The target, CRISPR system Cms protein Csm2 from Bacteroidota, presents a mostly helical site where leucine, proline and tyrosine lie among charged side chains. A binder must cover the oily patches while accommodating the charges around them.

Target sequence: MAQPRQQDQRRGRENQPPRQWVDDFDPKWIQKGIDKTGISFCEKFGKFLKEQNLSSSQIRNVFGELKRIQMKGFESEKTAFLLLKPKMSYAVSREGKESLKELSKVFNKAYDAVDTESDNGTTHFNNLVDFMESVLAYHKAYGGK

Starting design, a 63-residue minibinder: QSEEEEILRKLAEYAEYFPENPEKMDDKMYRLFDKLMEAIENGEDITEAAEELYEAVKEIIEQ

Structure prediction before any mutation:
């Protein structure tokens, strides 16, 4: 019965500012590869997104583009990579869903960890894909769908 | 290449602004975003639409 209005729930019950998921993100999961701490984050975050009723249609569109870039070759698809943030921002703005906003913040930090100008860019990009894949896999695992 | 990449890189950074500031998405901003999204979907040259959006976002942020 407790219906969370985002501000009232956070304020009325705990009298504490809500911790954002992006505050727990670590760029080393992108730059050096996901580790056990990163996998634990992906599991908890995926569960949170499911509990917040995030449907995955917009996420799958962005994730599909990540896979397309990966299959084509990151070094030849830099423009498509640069367009991912505007596309995510547009999706969040159109839907206004808090869980999608939280996902976009995490995505943006992971995105920023990819060094597009170094010899490591493709490796970072592949780790970004792995990270997003893990979040989505846990989202599905906790609710099917 | 370098000029196009520069505007797109800046736009990517500024695009994070709107999820945090949804009240700044007025009719003009939606039209500029729609123009960019349409160009992307149609496989058109996106440079002009991206530049227009970037300049509008920059104006808001620098207020």
């Amino acid at each position: 019965m407790a219906q969370p209005r985002q501000q009232d729930q956070r304020r009325g019950r705990e009298n504490q500012p809500p911790r954002q998921w992006v505050d727990d993100f670590d760029p080393k999961w992108i730059q050096k590869g996901i580790d056990k701490t990163g996998i634990s984050f992906c599991e908890k975050f995926g569960k949170f997104l499911k509990e917040q009723n995030l449907s995955s249609s917009q996420i799958r569109n962005v994730f599909g583009e990540l896979k397309r870039i990966q299959m084509k070759g990151f070094e030849s698809e830099k423009t498509a990579f640069l367009l991912l943030k505007p596309k995510m921002s547009y999706a969040v703005s159109r839907e206004g869903k808090e869980s999608l906003k939280e996902l976009s913040k995490v995505f943006n930090k992971a995105y920023d960890a990819v060094d597009t100008e170094s010899d490591n860019g493709t490796t970072h990009f592949n780790n970004l894909v792995d990270f997003m894949e893990s979040v989505l896999a846990y989202h599905k695992a906790y609710g099917g769908k | 290449q370098s000029e196009e990449e520069e505007i797109l890189r800046k736009l990517a950074e500024y695009a994070e602004y709107f999820p945090e500031n949804p009240e700044k998405m007025d009719d003009k901003m939606y039209r500029l975003f729609d123009k960019l999204m349409e160009a992307i979907e149609n496989g058109e040259d996106i440079t002009e639409a991206a530049e227009e959006l970037y300049e509008a976002v920059k104006e808001i942020i620098e207020q």

Nothing here is measured: all structures and effects on binding are computed. Each round makes swaps in the working design, the best binder so far.

## Round 1: Arg9, Ala15 and Phe33

Problem: Would Arg9Met/Ala15Ser/Phe33Asn outcompete the working design for the target?

Solution: No, it is predicted to lose. Met9 stays against target Leu82 but gives up the salt bridge to Glu117. Ser15 reaches target Tyr90, and Asn33 puts a polar amide beside that ring, while binder Asp34 loses its hydrogen bond to it. No single swap can be blamed.

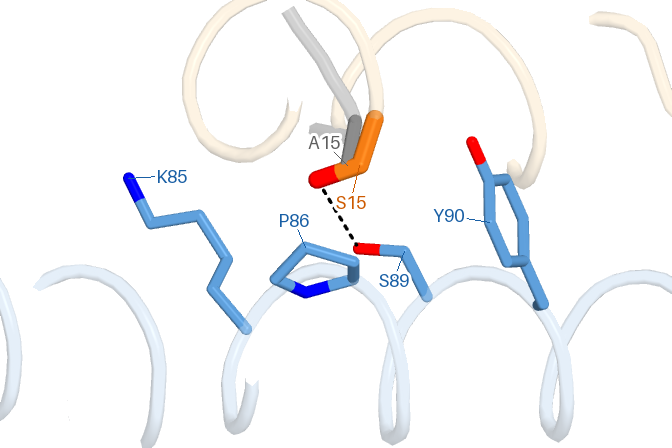
Ala15Ser near target Lys85, Pro86, Ser89 and Tyr90, with the old side chain gray, the new one orange and target residues blue. Each close-up shows one of several predicted models, with close polar atoms joined by dashes; only those that persist from model to model count as bonds in the text.

## Round 2: Met37

Problem: How would Met37Arg change the interaction?

Solution: It is predicted to weaken it greatly. Met37, on the binder's second helix, covers target Pro86, Lys87 and Tyr90, whereas the variant cannot be placed reliably. A positive charge probably suits neither the rings nor the lysine.

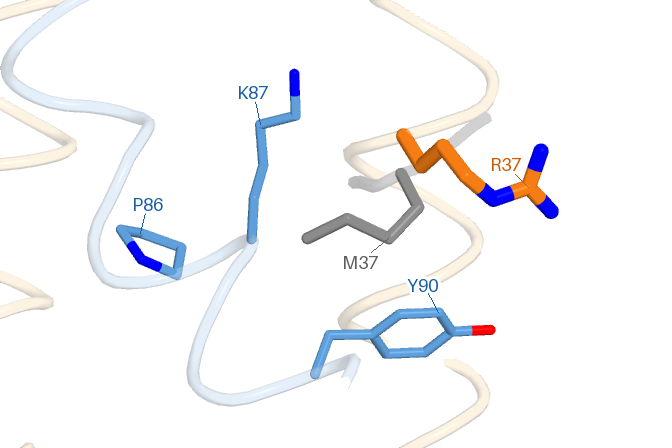
Met37Arg overlaid on the earlier pose, with target Pro86, Lys87 and Tyr90.

## Round 3: Ala12, Phe18 and Asp34

Problem: Can I order Ala12Leu/Phe18Ala/Asp34Glu without expecting to lose binding?

Solution: No, predicted binding drops sharply, and the pose becomes uncertain. Originally, Ala12 meets target Lys85, Phe18 grazes Ser89 and Ser93, and Asp34 bonds to Tyr90 and Arg94. Crowding, lost bulk or a displaced carboxylate could each contribute.

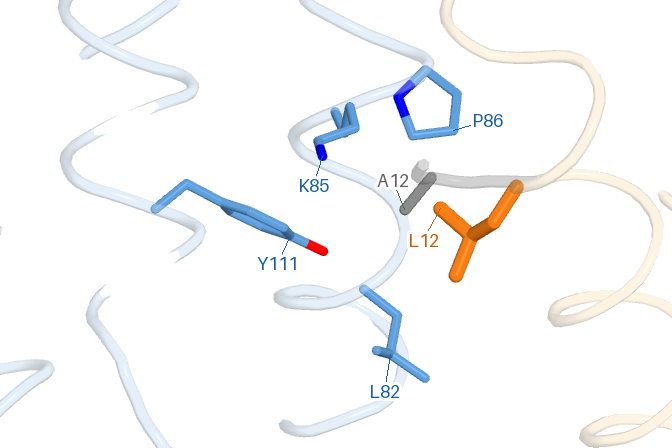
Ala12Leu near target Leu82, Lys85, Pro86 and Tyr111.

## Round 4: Phe18

Problem: Is complex formation favored or disfavored by Phe18His?

Solution: Strongly disfavored in the prediction, with no dependable pose. Phe18 only brushes target Ser89 and Ser93, so contacts do not explain this. A bulky nonpolar residue here may support the binder's own fold.

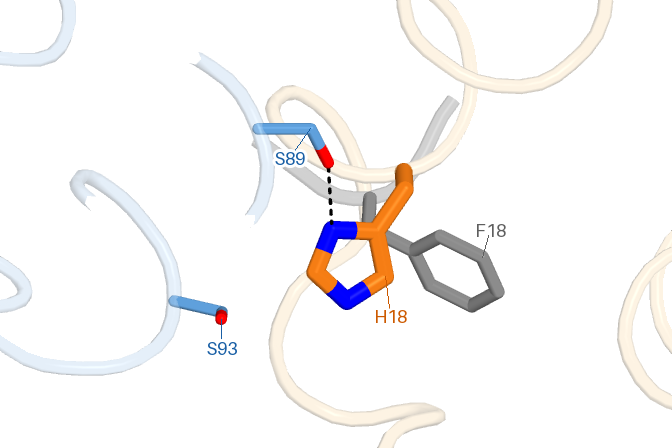
Phe18His beside target Ser89 and Ser93.

## Round 5: Ile40

Problem: Does Ile40His make this a weaker binder?

Solution: No, it is predicted to be a stronger one. His40 keeps the contact with target Leu83 and adds Ala80, perhaps because a flat ring spans them better. Binder Glu4 also gains a hydrogen bond to target Thr79. The swap joins the working design.

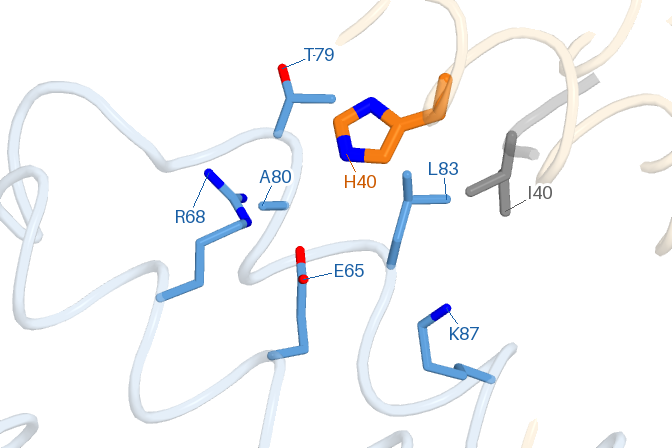
Ile40His with target residues including Thr79, Ala80, Leu83 and Lys87.

## Round 6: Met37

Problem: Would Met37Phe outcompete the working design?

Solution: Yes, by a wide predicted margin. In the working design, Met37 now meets only target Pro86 and Lys87; Phe37 reaches Tyr90 too. A rigid, uncharged ring plausibly fits these rings and the lysine's carbon chain better than flexible methionine or charged arginine. Phe37 is carried forward.

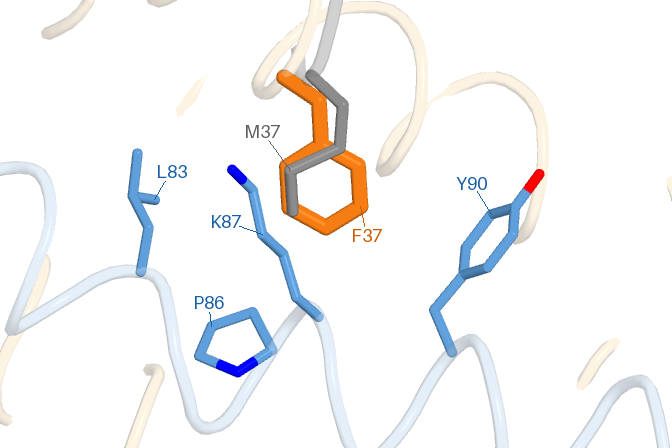
Met37Phe among target Leu83, Pro86, Lys87 and Tyr90.

## Round 7: Pro19

Problem: How would Pro19Val change the interaction?

Solution: Predicted binding hardly changes. Val19 stays on target Ser89 and trades Val92 and Lys101 for Ser104, apparently an even exchange between small nonpolar side chains. Pro19 stays.

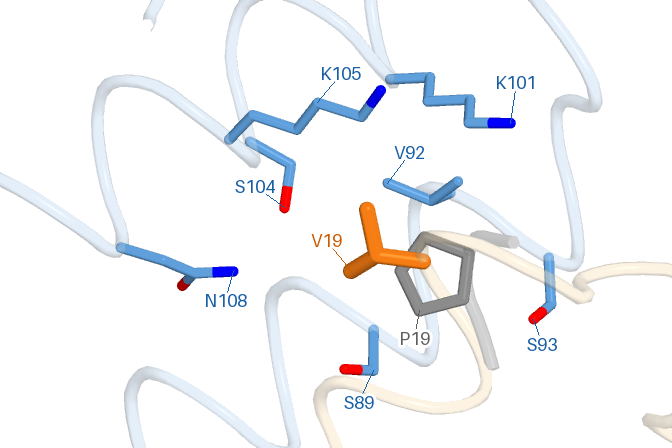
Pro19Val with target residues including Ser89, Val92, Lys101 and Ser104.

## Round 8: Glu5, Met25 and Phe33

Problem: Can I order Glu5Leu/Met25Ala/Phe33Leu without expecting to lose binding?

Solution: No, a steep drop is predicted. Leu5 still meets target Leu82, but Ala25, in the binder's loop, leaves target Tyr90 and scarcely reaches Ser93. Leu33 retains target Tyr90 but loses Pro86. Reduced nonpolar coverage is a plausible cause, though the swaps are not separated here.

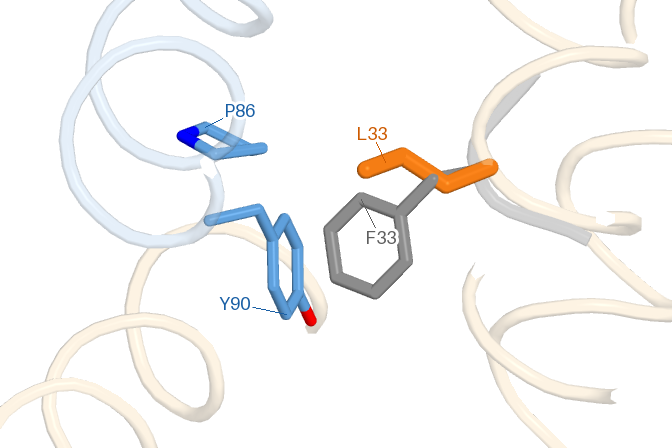
Phe33Leu beside target Pro86 and Tyr90.

## Round 9: Leu11

Problem: Is complex formation favored or disfavored by Leu11Tyr?

Solution: Neither, according to the prediction. Leu11 skims target Pro86, while Tyr11 lies against Lys85 and Pro86 and hydrogen-bonds to Ser89. Binder Glu16, however, loses its salt bridge to target Lys85, which may cancel the gain. Leu11 stays.

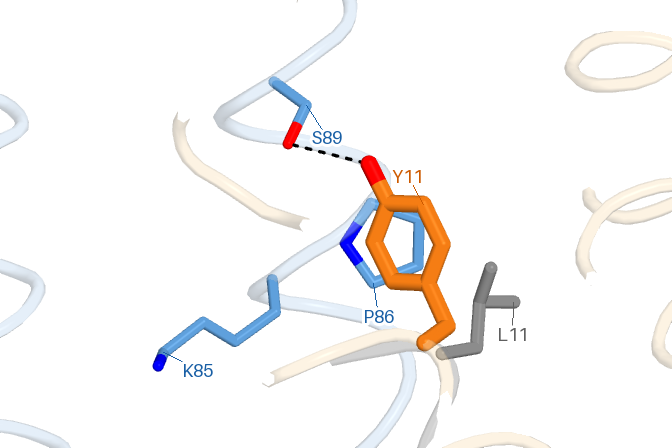
Leu11Tyr near target Lys85, Pro86 and Ser89.

## Round 10: Phe33

Problem: Does Phe33Leu alone make this a weaker binder?

Solution: Yes, it is predicted to be much weaker. Phe33 bridges target Pro86 and Tyr90, but leucine reaches only Tyr90, and binder Met25 and Tyr30 lose contacts with target Ser93. The broad ring seems to seat this whole region. This swap could by itself account for round 8.

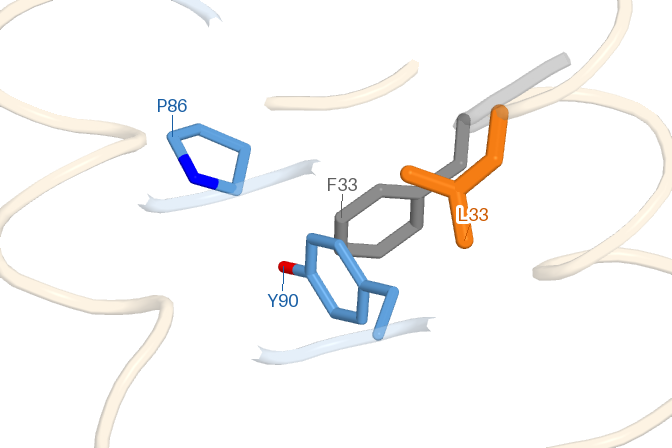
Phe33Leu with target Pro86 and Tyr90.

## Round 11: Leu8

Problem: Would Leu8Val outcompete the working design?

Solution: Probably not; they are predicted to be evenly matched. Val8 keeps target Leu82 and adds Leu83, so a shorter branched side chain seems adequate for this oily patch. Leu8 stays.

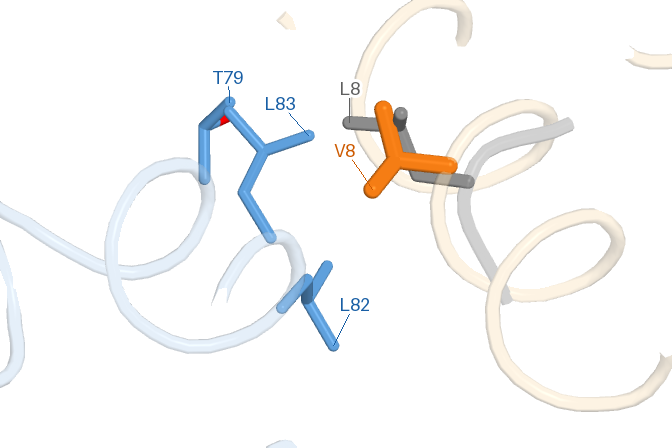
Leu8Val near target Thr79, Leu82 and Leu83.

## Round 12: Glu5, Arg9 and Glu55

Problem: How would Glu5Asn/Arg9Leu/Glu55Arg change the interaction?

Solution: Little change is predicted. Asn5 draws back from target Leu82. Leu9 remains on that leucine but forfeits arginine's bonds to target Thr116 and Glu117, suggesting that these are dispensable in this combination. Binder position 55, on the third helix, has no lasting target contact either way. None is kept.

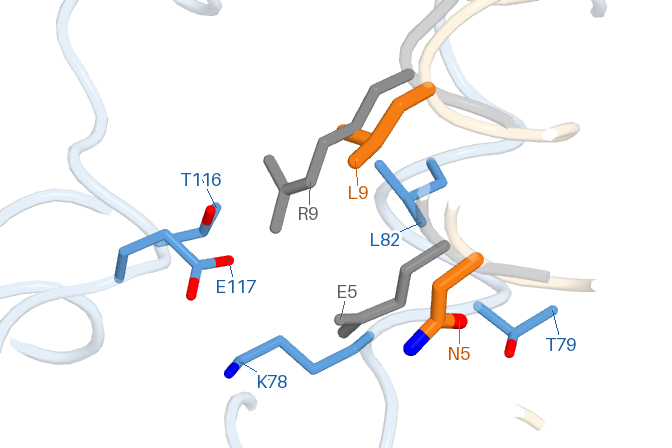
Arg9Leu and Glu5Asn near target Lys78, Thr79, Leu82, Thr116 and Glu117.

## Round 13: Ala15, Phe18 and Tyr30

Problem: Can I order Ala15Ser/Phe18Leu/Tyr30Phe without expecting to lose binding?

Solution: Yes, binding is predicted to improve. Ser15 preserves alanine's contact with target Pro86 and its backbone hydrogen bond to Ser89. Leu18 remains nonpolar and marginal to the interface. Phe30 gives up hydrogen bonds to the backbone of target Ser93 and Arg94, yet rests against both and Tyr90. The credit cannot be divided, and all three swaps are carried forward.

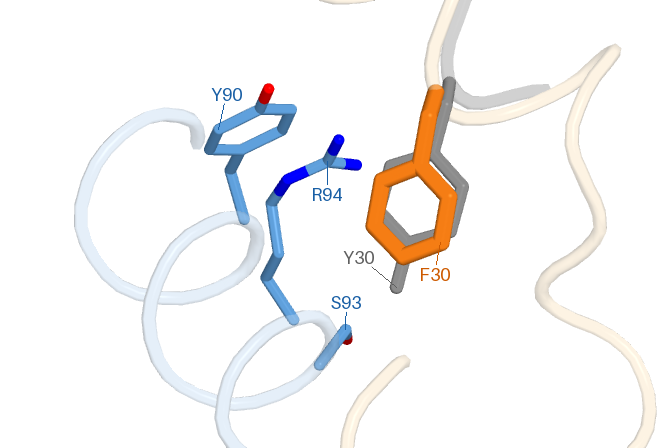
Tyr30Phe beside target Tyr90, Ser93 and Arg94.

## Round 14: Leu8, Ser15 and Phe37

Problem: Is complex formation favored or disfavored by Leu8Ala/Ser15Asn/Phe37Arg?

Solution: Heavily disfavored in the prediction. Ala8 loses target Thr79, while Asn15 adds contact with Lys85. Arg37 holds none of phenylalanine's contacts with target Pro86, Lys87 and Tyr90. Round 2 makes arginine the leading suspect, without clearing the others.

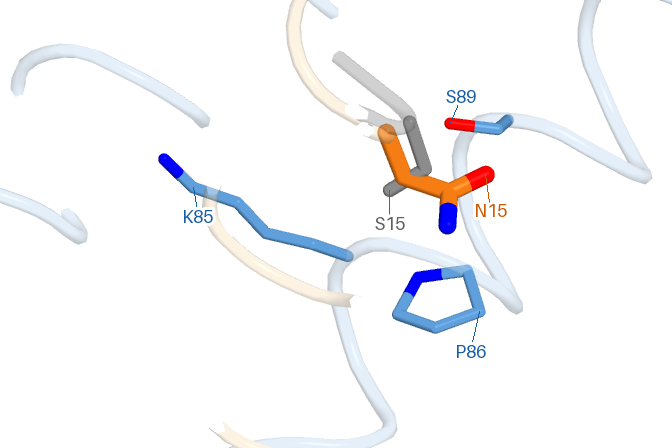
Ser15Asn near target Lys85, Pro86 and Ser89.

## Round 15: Leu8, Phe30 and Asp34

Problem: Does Leu8Pro/Phe30Leu/Asp34Gln make this a weaker binder?

Solution: Yes, it is predicted to be weaker. Pro8 loses target Thr79 and may distort the binder's first helix, since proline lacks a backbone NH. Leu30 loses target Ser93, while Gln34 preserves the hydrogen bond to Tyr90. Any of the swaps may contribute.

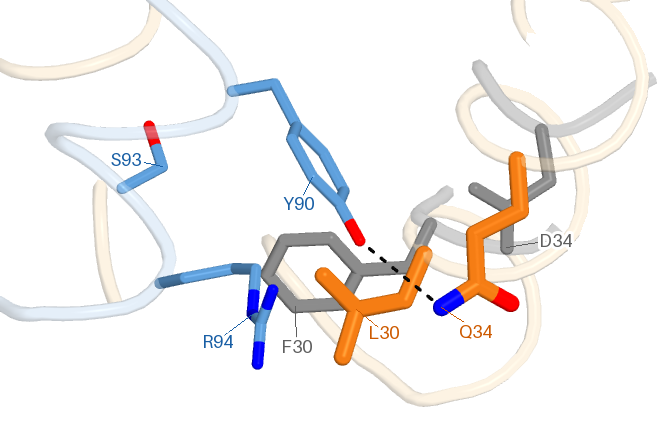
Phe30Leu and Asp34Gln near target Tyr90, Ser93 and Arg94.

## Round 16: Glu5

Problem: Would Glu5Asp outcompete the working design?

Solution: Probably not; predicted binding is about equal. The shorter Asp5 loses a salt bridge to target Lys78 but also escapes the like charge of Glu117, and these effects may offset each other. Glu5 stays.

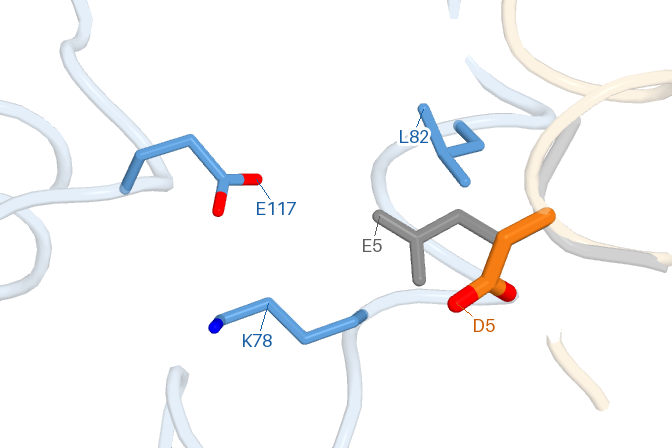
Glu5Asp near target Lys78, Leu82 and Glu117.

## Round 17: Glu5, Glu20 and Leu36

Problem: How would Glu5Lys/Glu20Ser/Leu36Phe change the interaction?

Solution: It is predicted to weaken it. Lys5 pairs with target Glu117 in place of Lys78, and Ser20 abandons the salt bridge to target Lys101. Phe36 still meets target Leu83, but binder His40 loses target Ala80, possibly through crowding. The cause is unresolved, and none is kept.

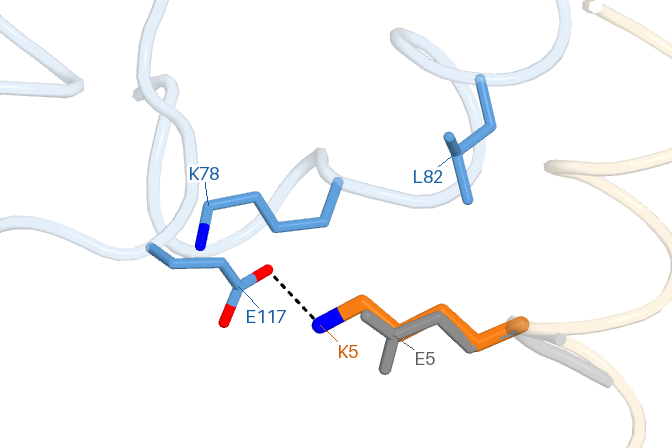
Glu5Lys near target Lys78, Leu82 and Glu117.

## What the target wants

The best design overall comes from round 13 and carries Ala15Ser/Phe18Leu/Tyr30Phe/Met37Phe/Ile40His. It is predicted to bind far better than the start, with a confidently modelled interface.

Final sequence: QSEEEEILRKLAEYSEYLPENPEKMDDKMFRLFDKLFEAHENGEDITEAAEELYEAVKEIIEQ

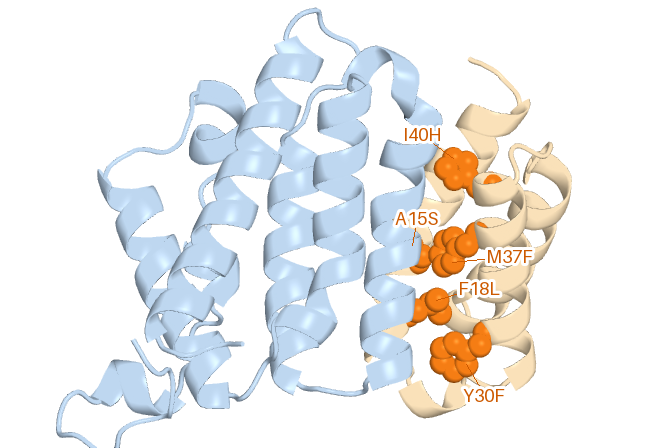
The final complex, with the target pale blue, the binder pale orange and side chains that differ from the start as orange spheres.

Above all, the predictions favor aromatic rings at binder positions 33 and 37, covering target Pro86 and Tyr90. They also favor histidine at binder position 40, over target Ala80 and Leu83. With less certainty, they favor phenylalanine at binder position 30, serine at 15 and leucine at 18, which succeed as a set.

Along the binder's first helix, leucine or valine suits position 8, and positions 11 and 19 tolerate the alternatives tried. The peripheral charges at binder positions 5 and 9 appear negotiable, and added contacts do not guarantee a predicted gain.

The predictions argue most clearly against arginine at binder position 37, leucine at 33 and histidine at 18, even though that last position hardly meets the target.